Our target is a bacterial MbtH-like domain-containing protein.

Here is its sequence: MSFDRDDTNFRVLVNHEEQYSLWPDYKSVPGGWRDTGVSGNRAHCLQHIESVWVDMRPRSLREFMQQQAANAPRQ

And here is the starting antibody Fv, each chain numbered sequentially: VH: QVQLVQSGAEVKKPGASVKVSCKAFGYISLNDMIHWVRQAPGQGLEWVGWILLHIGMTKYAQKFQGRVTMTRDTSISTAYMELSRLRSDDTAVYYCARWYYDDDGSMKMVWGQGTMVTVSS VL: DIQMTQSPSSVSASVGDRVTIACRASQDIYNYLNWYQQRPGKAPQLLIYAASNLQSGVPSRFSGSGSGTDFTLTINSLQPEDFATYYCQQLKSYPYTFGGGTKLEIK

A model of the two together, with the target as the first chain:
């Protein structure tokens, strides 16, 4: 299976950590991932991923960082 | 347990290119990221970039932009780093490292054994 | 680029000692800092992520602290296997720069 083919239709997937991937539209979505509702050729899906996944850190780490910032000494 | 196995040592002349491979064994997720880090003899570590193994998206340190190309072959779970227009100061051990996060958000890393690239006249 | 400055560049200590290694970032990196151990001839290994979180399997004698620009790695009760070079790395902004390293020598 090649994820580089432009003649394959893909779905954009997301997991609970707000991380993204591609999946061929003819295969069932693997466990731990959900369909975002965005689909198309590889170029279309990658363009979407690049636009929405601007912070590639997992959600749990980002939330940990926000908690640490809230506990930091005031300026 | 994931293992990363890298290709063997290379000796190159200035101006040539080198392509190092990094094969992943074991569990591979849809969001696996392979980082490339190099270390010149007797020197510290330098981040080169990353590639998402599954979807092929990349990020390079600006210093290497235009000379480095990272690719992968998902059918054999292998990442590649190609460095062109080699100079003597590109002599280094090149490491690949798999960075990933467990269900609880903890960071995990697995490192390849390193590939020595020597650039000499 | 965010510059990471480690100090000292080397340290000699005895088994059982407490050793502290410092890392300073040229700008705020919040807690986006990792610590690595590299034994001679080996690949680096992650010790600590997000400034203070011990990687699974790392002995509890290792600890990390700090946020913002100033960070420390502490080794309590130094053991012979701790002979290595230690690196910090920021993961706040590309490129993900490393510190220059601190070589720990056991007397």
């Amino acid at each position: 299976m090649s994820f580089d083919r432009d003649d394959t239709n893909f779905r954009v997937l997301v997991n609970h950590e707000e991380q993204y991937s591609l999946w061929p539209d003819y295969k069932s979505v693997p466990g731990g991932w959900r369909d975002t509702g965005v689909s198309g050729n590889r170029a279309h899906c990658l363009q979407h991923i690049e636009s929405v996944w601007v912070d590639m850190r997992p959600r749990s780490l980002r939330e940990f960082m926000q908690q640490q910032a809230a506990n930091a000494p005031r300026q | 347990q994931v293992q990363l196995v890298q290709s063997g040592a290379e000796v190159k002349k200035p101006g040539a290119s080198v392509k190092v491979s990094c094969k992943a064994f074991g569990y591979i997720s849809l969001n696996d990221m392979i980082h490339w880090v190099r270390q010149a003899p007797g020197q510290g570590l330098e981040w080169v970039g990353w590639i998402l193994l599954h979807i092929g998206m990349t990020k390079y340190a600006q210093k290497f932009q235009g000379r480095v190309t990272m690719t992968r072959d998902t059918s054999i779970s292998t990442a590649y780093m190609e460095l062109s227009r080699l100079r003597s100061d590109d002599t280094a051990v090149y490491y690949c490292a798999r960075w990933y996060y467990d269900d609880d958000g903890s960071m995990k890393m697995v490192w390849g054994q390193g590939t020595m690239v020597t650039v000499s006249s | 680029d965010i510059q990471m400055t480690q100090s000292p560049s080397s340290v000699s200590a005895s088994v059982g000692d407490r050793v502290t290694i410092a890392c300073r970032a040229s700008q705020d990196i919040y807690n986006y800092l990792n610590w690595y151990q590299q034994r001679p001839g080996k690949a680096p290994q992650l010790l600590i992520y997000a400034a203070s979180n011990l990687q699974s399997g790392v002995p509890s004698r290792f600890s990390g602290s700090g946020s913002g620009t100033d960070f420390t790695l502490t080794i309590n009760s130094l053991q012979p296997e701790d002979f290595a070079t230690y690196y910090c790395q920021q993961l706040k902004s590309y490129p993900y720069t490393f510190g220059g390293g601190t070589k720990l020598e056991i007397k």

Every structure and outcome we discuss comes from comparing computer predictions, and none is measured.

## Candidate 1

We begin with heavy p.Leu30Ile/heavy p.Tyr101Arg/light p.Asn53Val, which is expected to hurt. In the starting design, heavy Leu30 in CDR-H1 lies against target Trp23 and Trp33 and makes a backbone hydrogen bond to target Ser21. Heavy Tyr101 in CDR-H3 covers target Pro58 and Leu61, while light Asn53 grazes target Phe64. The mutant cannot be placed reliably, so we cannot read its contacts, and we keep the start.

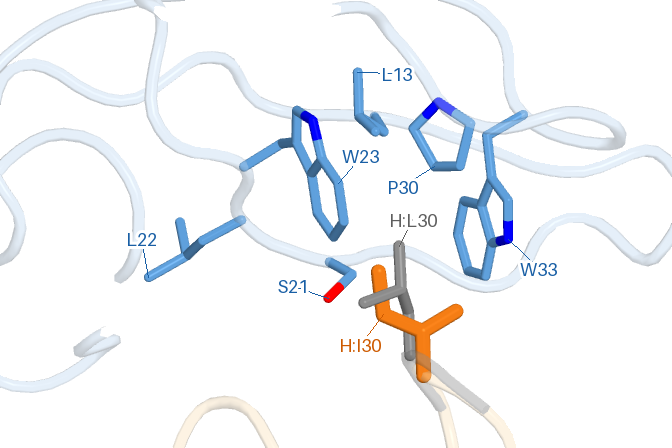
Heavy p.Leu30Ile, with the old side chain gray, the new one orange, and target residues including Ser21, Trp23 and Trp33 blue. Only one of the repeated predictions is pictured each time, with dashes for its possible hydrogen bonds; only those that persist from model to model count as bonds in the text.

## Candidate 2

Next comes heavy p.Leu30Asn/heavy p.Gly105Ala/light p.Ala50Leu, also expected to hurt. Heavy Gly105 only brushes target Ser60, and light Ala50 has no steady partner. The mutant's position is uncertain, so we cannot say whether the polar residue beside the target's tryptophans or the added bulk elsewhere is responsible.

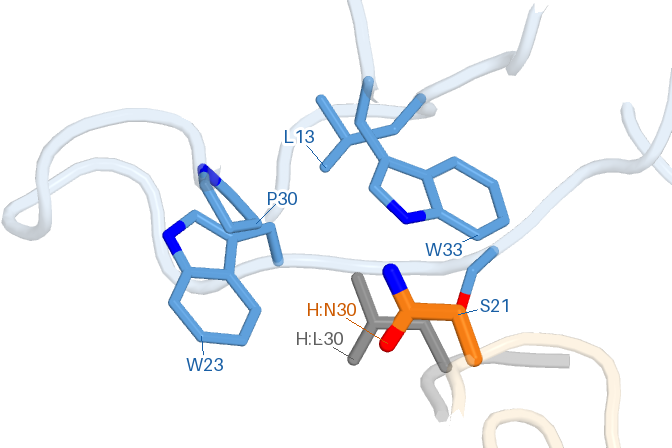
Heavy p.Leu30Asn, laid onto the earlier pose, near target Trp23 and Trp33.

## Candidate 3

With heavy p.Met57Ile/p.Asp103Arg/p.Ser106Val, we expect little difference. In CDR-H2, heavy Ile57 keeps methionine's contact with target Glu50 and trades target Ile49 for Leu46, a similar hydrophobic partner. Heavy 103 stays at the fringe, and heavy 106 has no lasting contact either way. We stay with the start.

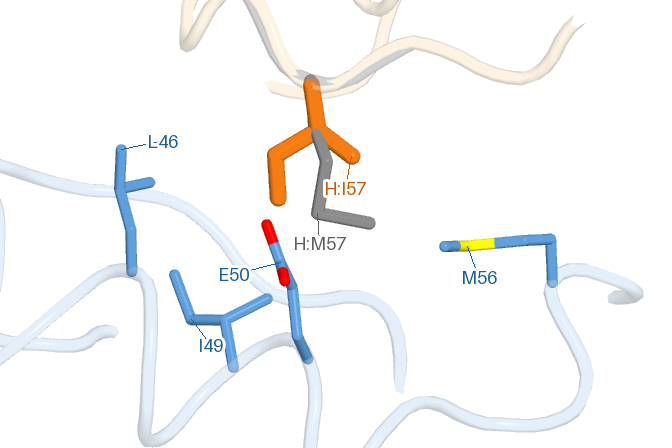
Heavy p.Met57Ile beside target Leu46, Ile49 and Glu50.

## Candidate 4

The combination heavy p.Leu52Asn/heavy p.Tyr101Trp/light p.Ser93Asp is expected to hurt. Heavy Leu52 rests on target Trp53 and Met56, a greasy surface that asparagine may suit poorly. But the ring over target Pro58 and Leu61 changes too, as does the unengaged light Ser93. Without a dependable model of this complex, the cause stays open.

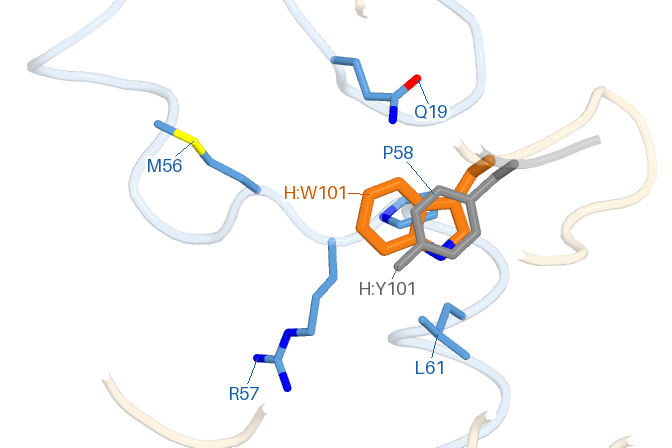
Heavy p.Tyr101Trp near target Gln19, Pro58 and Leu61.

## Candidate 5

Now take light p.Asn31Gly, which is expected to help greatly. This CDR-L1 asparagine presses against target Met65, whereas glycine hardly reaches it. Next door, light Tyr32 loses its hydrogen bond to target Arg57 and gains contact with target Leu61. Perhaps removing the side chain lets the loop settle more comfortably along the target's helix. This becomes the best design so far.

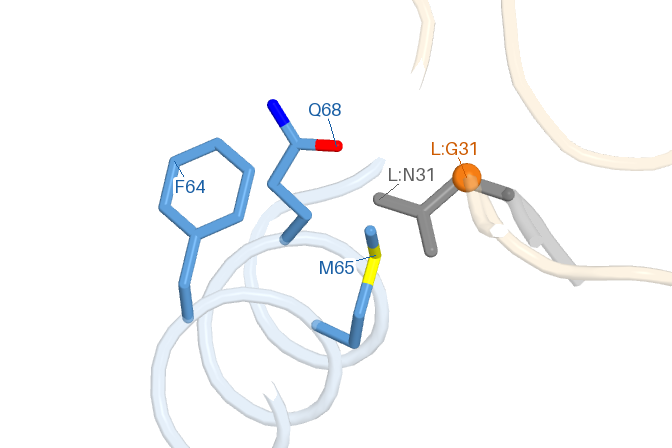
Light p.Asn31Gly facing target Phe64, Met65 and Gln68.

## Candidate 6

On that background, heavy p.Tyr101Arg is expected to hurt badly. The tyrosine sits on target Pro58, and with arginine the prediction finds no convincing arrangement. Aromatic rings stack well against proline, and a flexible, charged chain is probably a poor substitute. Because this mutation comes alone, we can tie the loss to it.

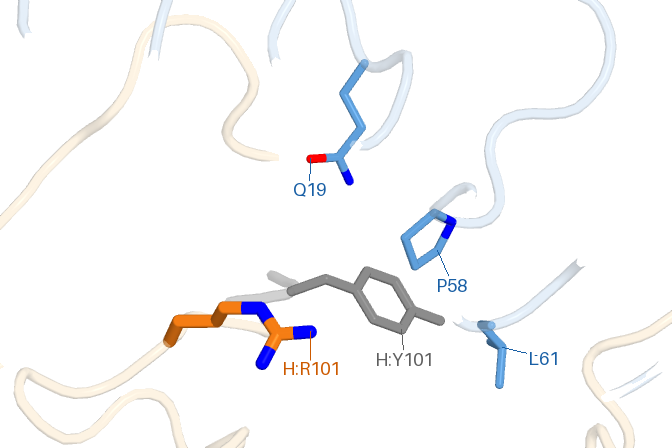
Heavy p.Tyr101Arg, laid onto the earlier pose, near target Gln19, Pro58 and Leu61.

## Candidate 7

We expect heavy p.Gly56Ser/heavy p.Asp103Leu/light p.Tyr32Phe to hurt a great deal. Beforehand, heavy Gly56 skims target Arg42, heavy Asp103 meets target His16 with a backbone hydrogen bond, and light Tyr32 lies across target Arg57, Leu61 and Met65. Afterwards, we have no trustworthy placement. Losing glycine's flexibility, aspartate's charge or tyrosine's hydroxyl could each matter.

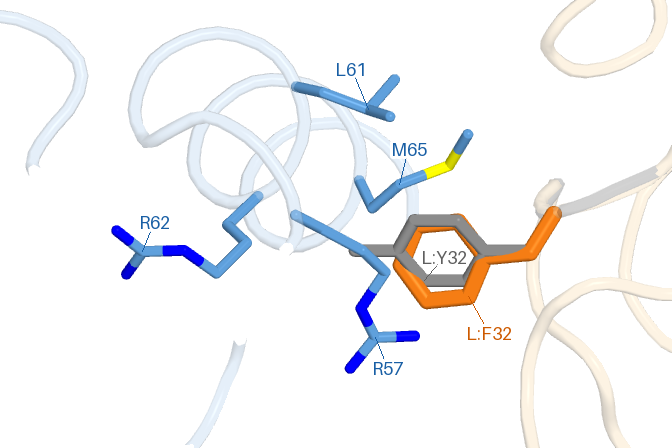
Light p.Tyr32Phe, laid onto the earlier pose, among target Arg57, Leu61 and Met65.

## Candidate 8

The pair heavy p.Lys108Thr/light p.Lys92Gln is expected to help. In CDR-L3, light Lys92 scarcely meets target Arg57, and both are positive. Glutamine removes that like charge and forms a hydrogen bond to the arginine. That is a plausible explanation, since heavy 108 has no steady contact before or after, though neither mutation is tested alone. We carry both forward.

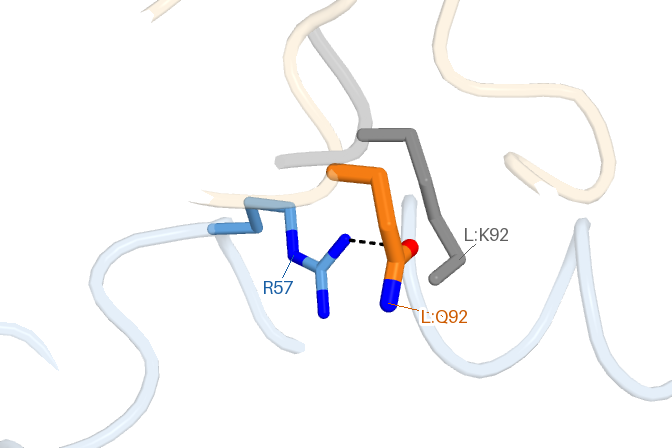
Light p.Lys92Gln beside target Arg57.

## Candidate 9

Together, heavy p.Ile55Leu/heavy p.Tyr101Trp/light p.Asn53Arg are expected to help. Heavy Leu55 nestles among target Ser21, Leu22, Leu46 and Ile49, as isoleucine does, but loses a backbone hydrogen bond to target Arg42. Heavy Trp101 offers target Pro58 and Leu61 a broader ring, and light 53 still only grazes target Phe64. The fit may be snugger, but the contacts do not explain the gain. All three join the best design so far.

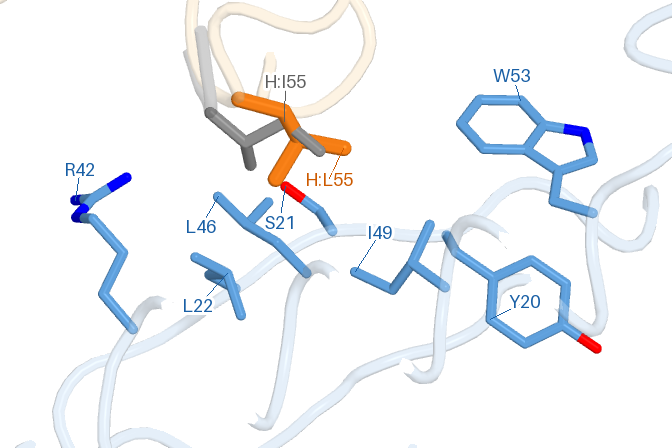
Heavy p.Ile55Leu among target Ser21, Leu22, Arg42, Leu46 and Ile49.

## Candidate 10

Then we have heavy p.Leu52Ile/p.Tyr100Arg/p.Met107Leu, which we expect to help. Heavy 52 keeps its contact with target Trp53, and heavy 100 and 107 remain without steady partners. Elsewhere, heavy Trp101 gains a backbone hydrogen bond to target Gln19, and light Ala50 reaches target Leu61. Heavy Leu30 loses its bond to target Ser21, and heavy Met57 leaves target Ile49. The benefit may therefore be indirect, through loop shape. We keep all three.

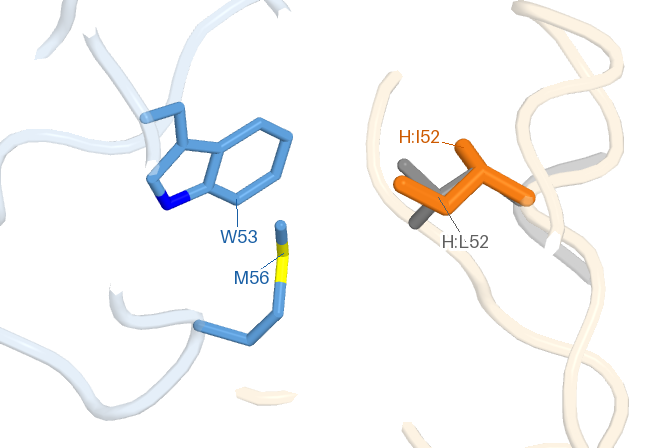
Heavy p.Leu52Ile next to target Trp53 and Met56.

## Candidate 11

The set heavy p.Asn31Gln/heavy p.Leu55Phe/light p.Arg53Leu is expected to hurt. Lengthening heavy Asn31 costs its hydrogen bond to target Gln19 and its contact with target Trp33. Heavy Phe55 keeps leucine's partners and regains the backbone bond to target Arg42. Light Leu53 settles onto target Phe64, but light Tyr30 and Ala50 lose target Ala69 and Leu61, respectively. The losses apparently outweigh the gains, and we keep none of these.

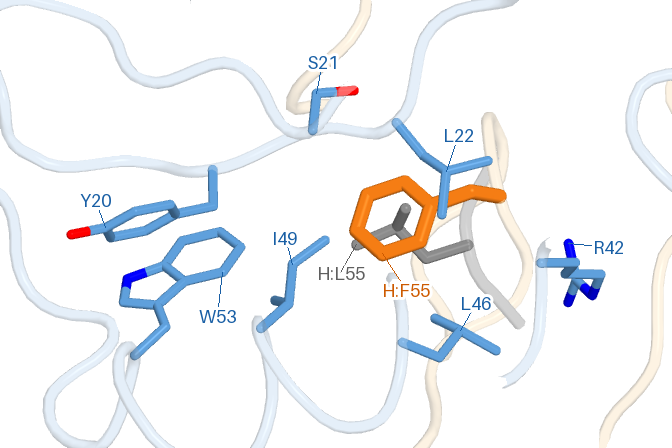
Heavy p.Leu55Phe among target Leu22, Arg42, Leu46 and Ile49.

## Candidate 12

By itself, heavy p.Leu30Arg is expected to be roughly neutral. Arginine holds on to target Trp23 but gives up Ser21 and Trp33. Meanwhile heavy Met33 picks up target Met56, and heavy Leu55 picks up target Trp53, which may compensate. Leucine stays.

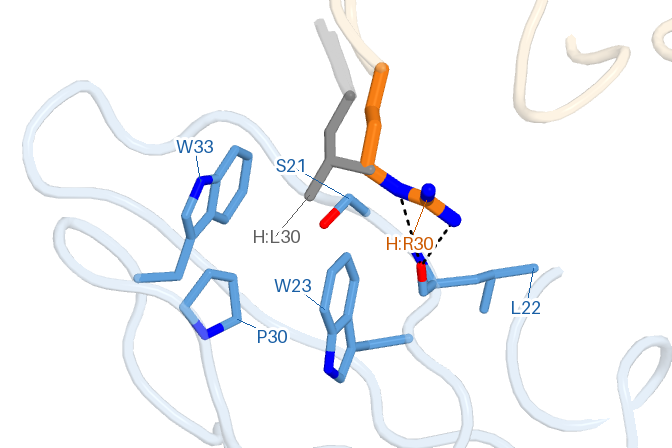
Heavy p.Leu30Arg near target Ser21, Trp23 and Trp33.

## Candidate 13

Consider heavy p.Trp50Arg/heavy p.Trp101Leu/light p.Gly31Leu, expected to hurt severely. Heavy Arg50 largely loses tryptophan's contact with target Met56. Heavy Leu101 touches target Glu17 and Pro58 but gives up Leu61 and the bond to Gln19. Light Leu31 now presses into target Phe64, Met65 and Gln68, yet light Tyr30 and Ala50 lose their contacts, and light Leu91 loses its backbone bond to target Arg57. Both the missing rings and crowding at the helix could contribute.

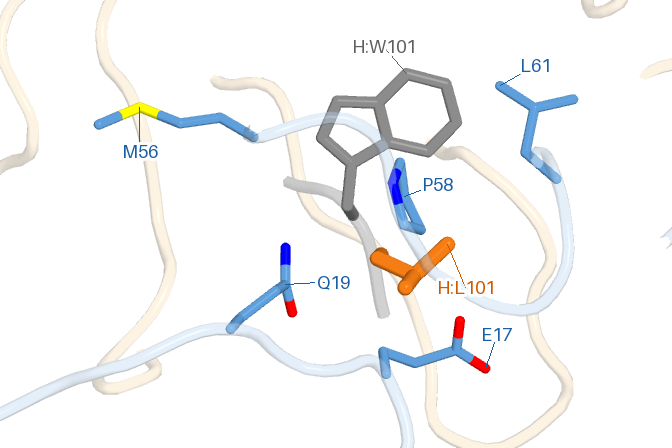
Heavy p.Trp101Leu near target Glu17, Gln19, Pro58 and Leu61.

## Candidate 14

We expect heavy p.Leu55His/p.Asp103Asn to hurt. Heavy Asn103 preserves aspartate's interactions with target His16. Heavy His55 gains the backbone bond to target Arg42 but loses target Ile49. Suspicion falls on a polar ring in a largely hydrophobic pocket, though the mutations are not separated.

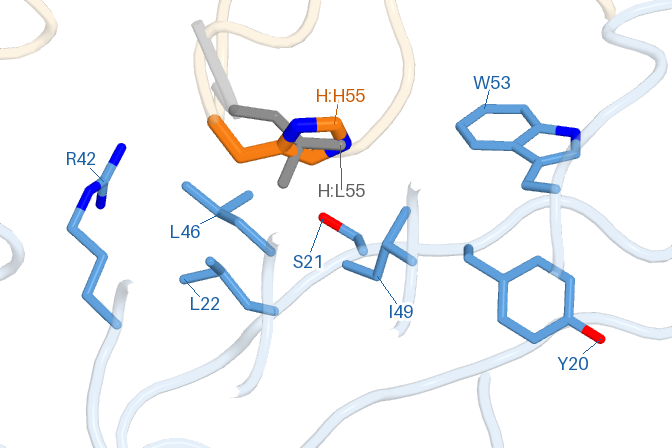
Heavy p.Leu55His among target Leu22, Arg42, Leu46 and Ile49.

## Candidate 15

Here, heavy p.Leu55Ile/heavy p.Asp104Tyr/light p.Gly31Asn is expected to hurt greatly. Heavy Ile55 also trades target Ile49 for the Arg42 bond, while heavy 104 stays marginal beside target Glu17 and Ser60. Light Asn31 leans on target Met65 again, light Tyr30 and Ala50 leave the helix, and heavy Trp101 loses its bond to target Gln19. Given candidate 5, giving up the glycine is a likely contributor.

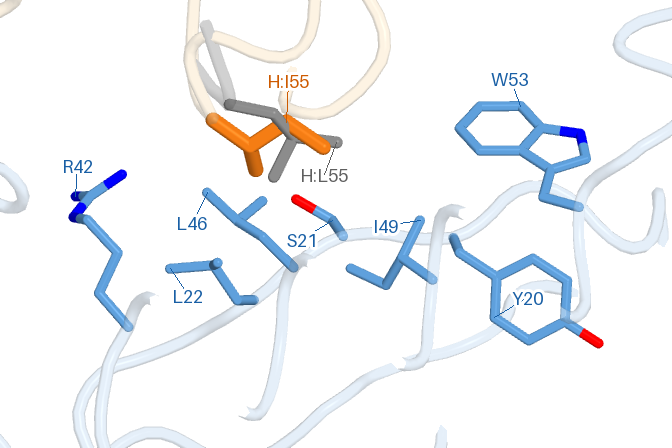
Heavy p.Leu55Ile among target Leu22, Arg42, Leu46 and Ile49.

## Candidate 16

From heavy p.Asp102Asn/heavy p.Gly105Lys/light p.Arg53Ile, we expect no real change. Heavy Lys105 and light Ile53 firm up glancing contacts with target Ser60 and Phe64, respectively, while heavy 102 loses its faint touch on target Glu17 and Gln19. Heavy Trp101 switches its hydrogen bonding from target Gln19 to Glu17, and heavy Asp103 lets go of target His16. These trades seem to cancel, and we leave them behind.

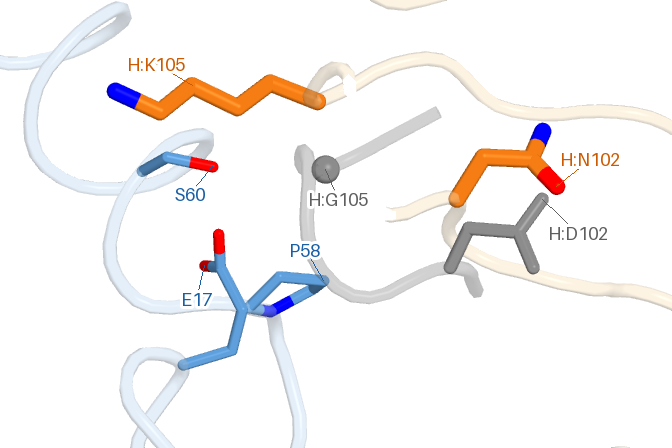
Heavy p.Gly105Lys/p.Asp102Asn near target Glu17, Pro58 and Ser60.

## What this target wants

The best design overall is candidate 10, predicted to be far better than the start. It carries heavy p.Leu52Ile/p.Ile55Leu/p.Tyr100Arg/p.Tyr101Trp/p.Met107Leu/p.Lys108Thr and light p.Asn31Gly/p.Asn53Arg/p.Lys92Gln.

Here is its sequence: VH: QVQLVQSGAEVKKPGASVKVSCKAFGYISLNDMIHWVRQAPGQGLEWVGWIILHLGMTKYAQKFQGRVTMTRDTSISTAYMELSRLRSDDTAVYYCARWRWDDDGSLTMVWGQGTMVTVSS VL: DIQMTQSPSSVSASVGDRVTIACRASQDIYGYLNWYQQRPGKAPQLLIYAASRLQSGVPSRFSGSGSGTDFTLTINSLQPEDFATYYCQQLQSYPYTFGGGTKLEIK

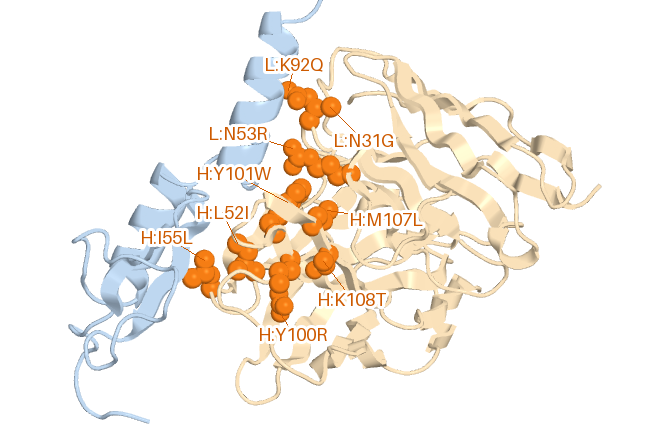
The final complex, with the target pale blue, the binder pale orange, and side chains that differ from the start as orange spheres.

So what do the predictions favor? The clearest lessons come from single mutations: an aromatic ring rather than arginine at heavy 101, over target Pro58, and glycine at light 31, which seems to leave room for light Tyr32 along target Leu61 and Met65.

The rest we infer from combinations. The predictions favor a hydrophobic CDR-H2, with heavy Trp50 on target Met56, heavy Ile52 on target Trp53, and heavy Leu55 among target Leu22, Leu46 and Ile49. They also favor neutral hydrogen-bonding side chains, heavy Asn31 for target Gln19 and light Gln92 for target Arg57. Heavy 30, beside target Trp23, tolerates leucine or arginine.

They discourage bulk at light 31, loss of the ring at heavy 101, and polar replacements at heavy 50, 52 or 55. And an extra contact is not enough: every candidate that regains the hydrogen bond to target Arg42 is still expected to hurt.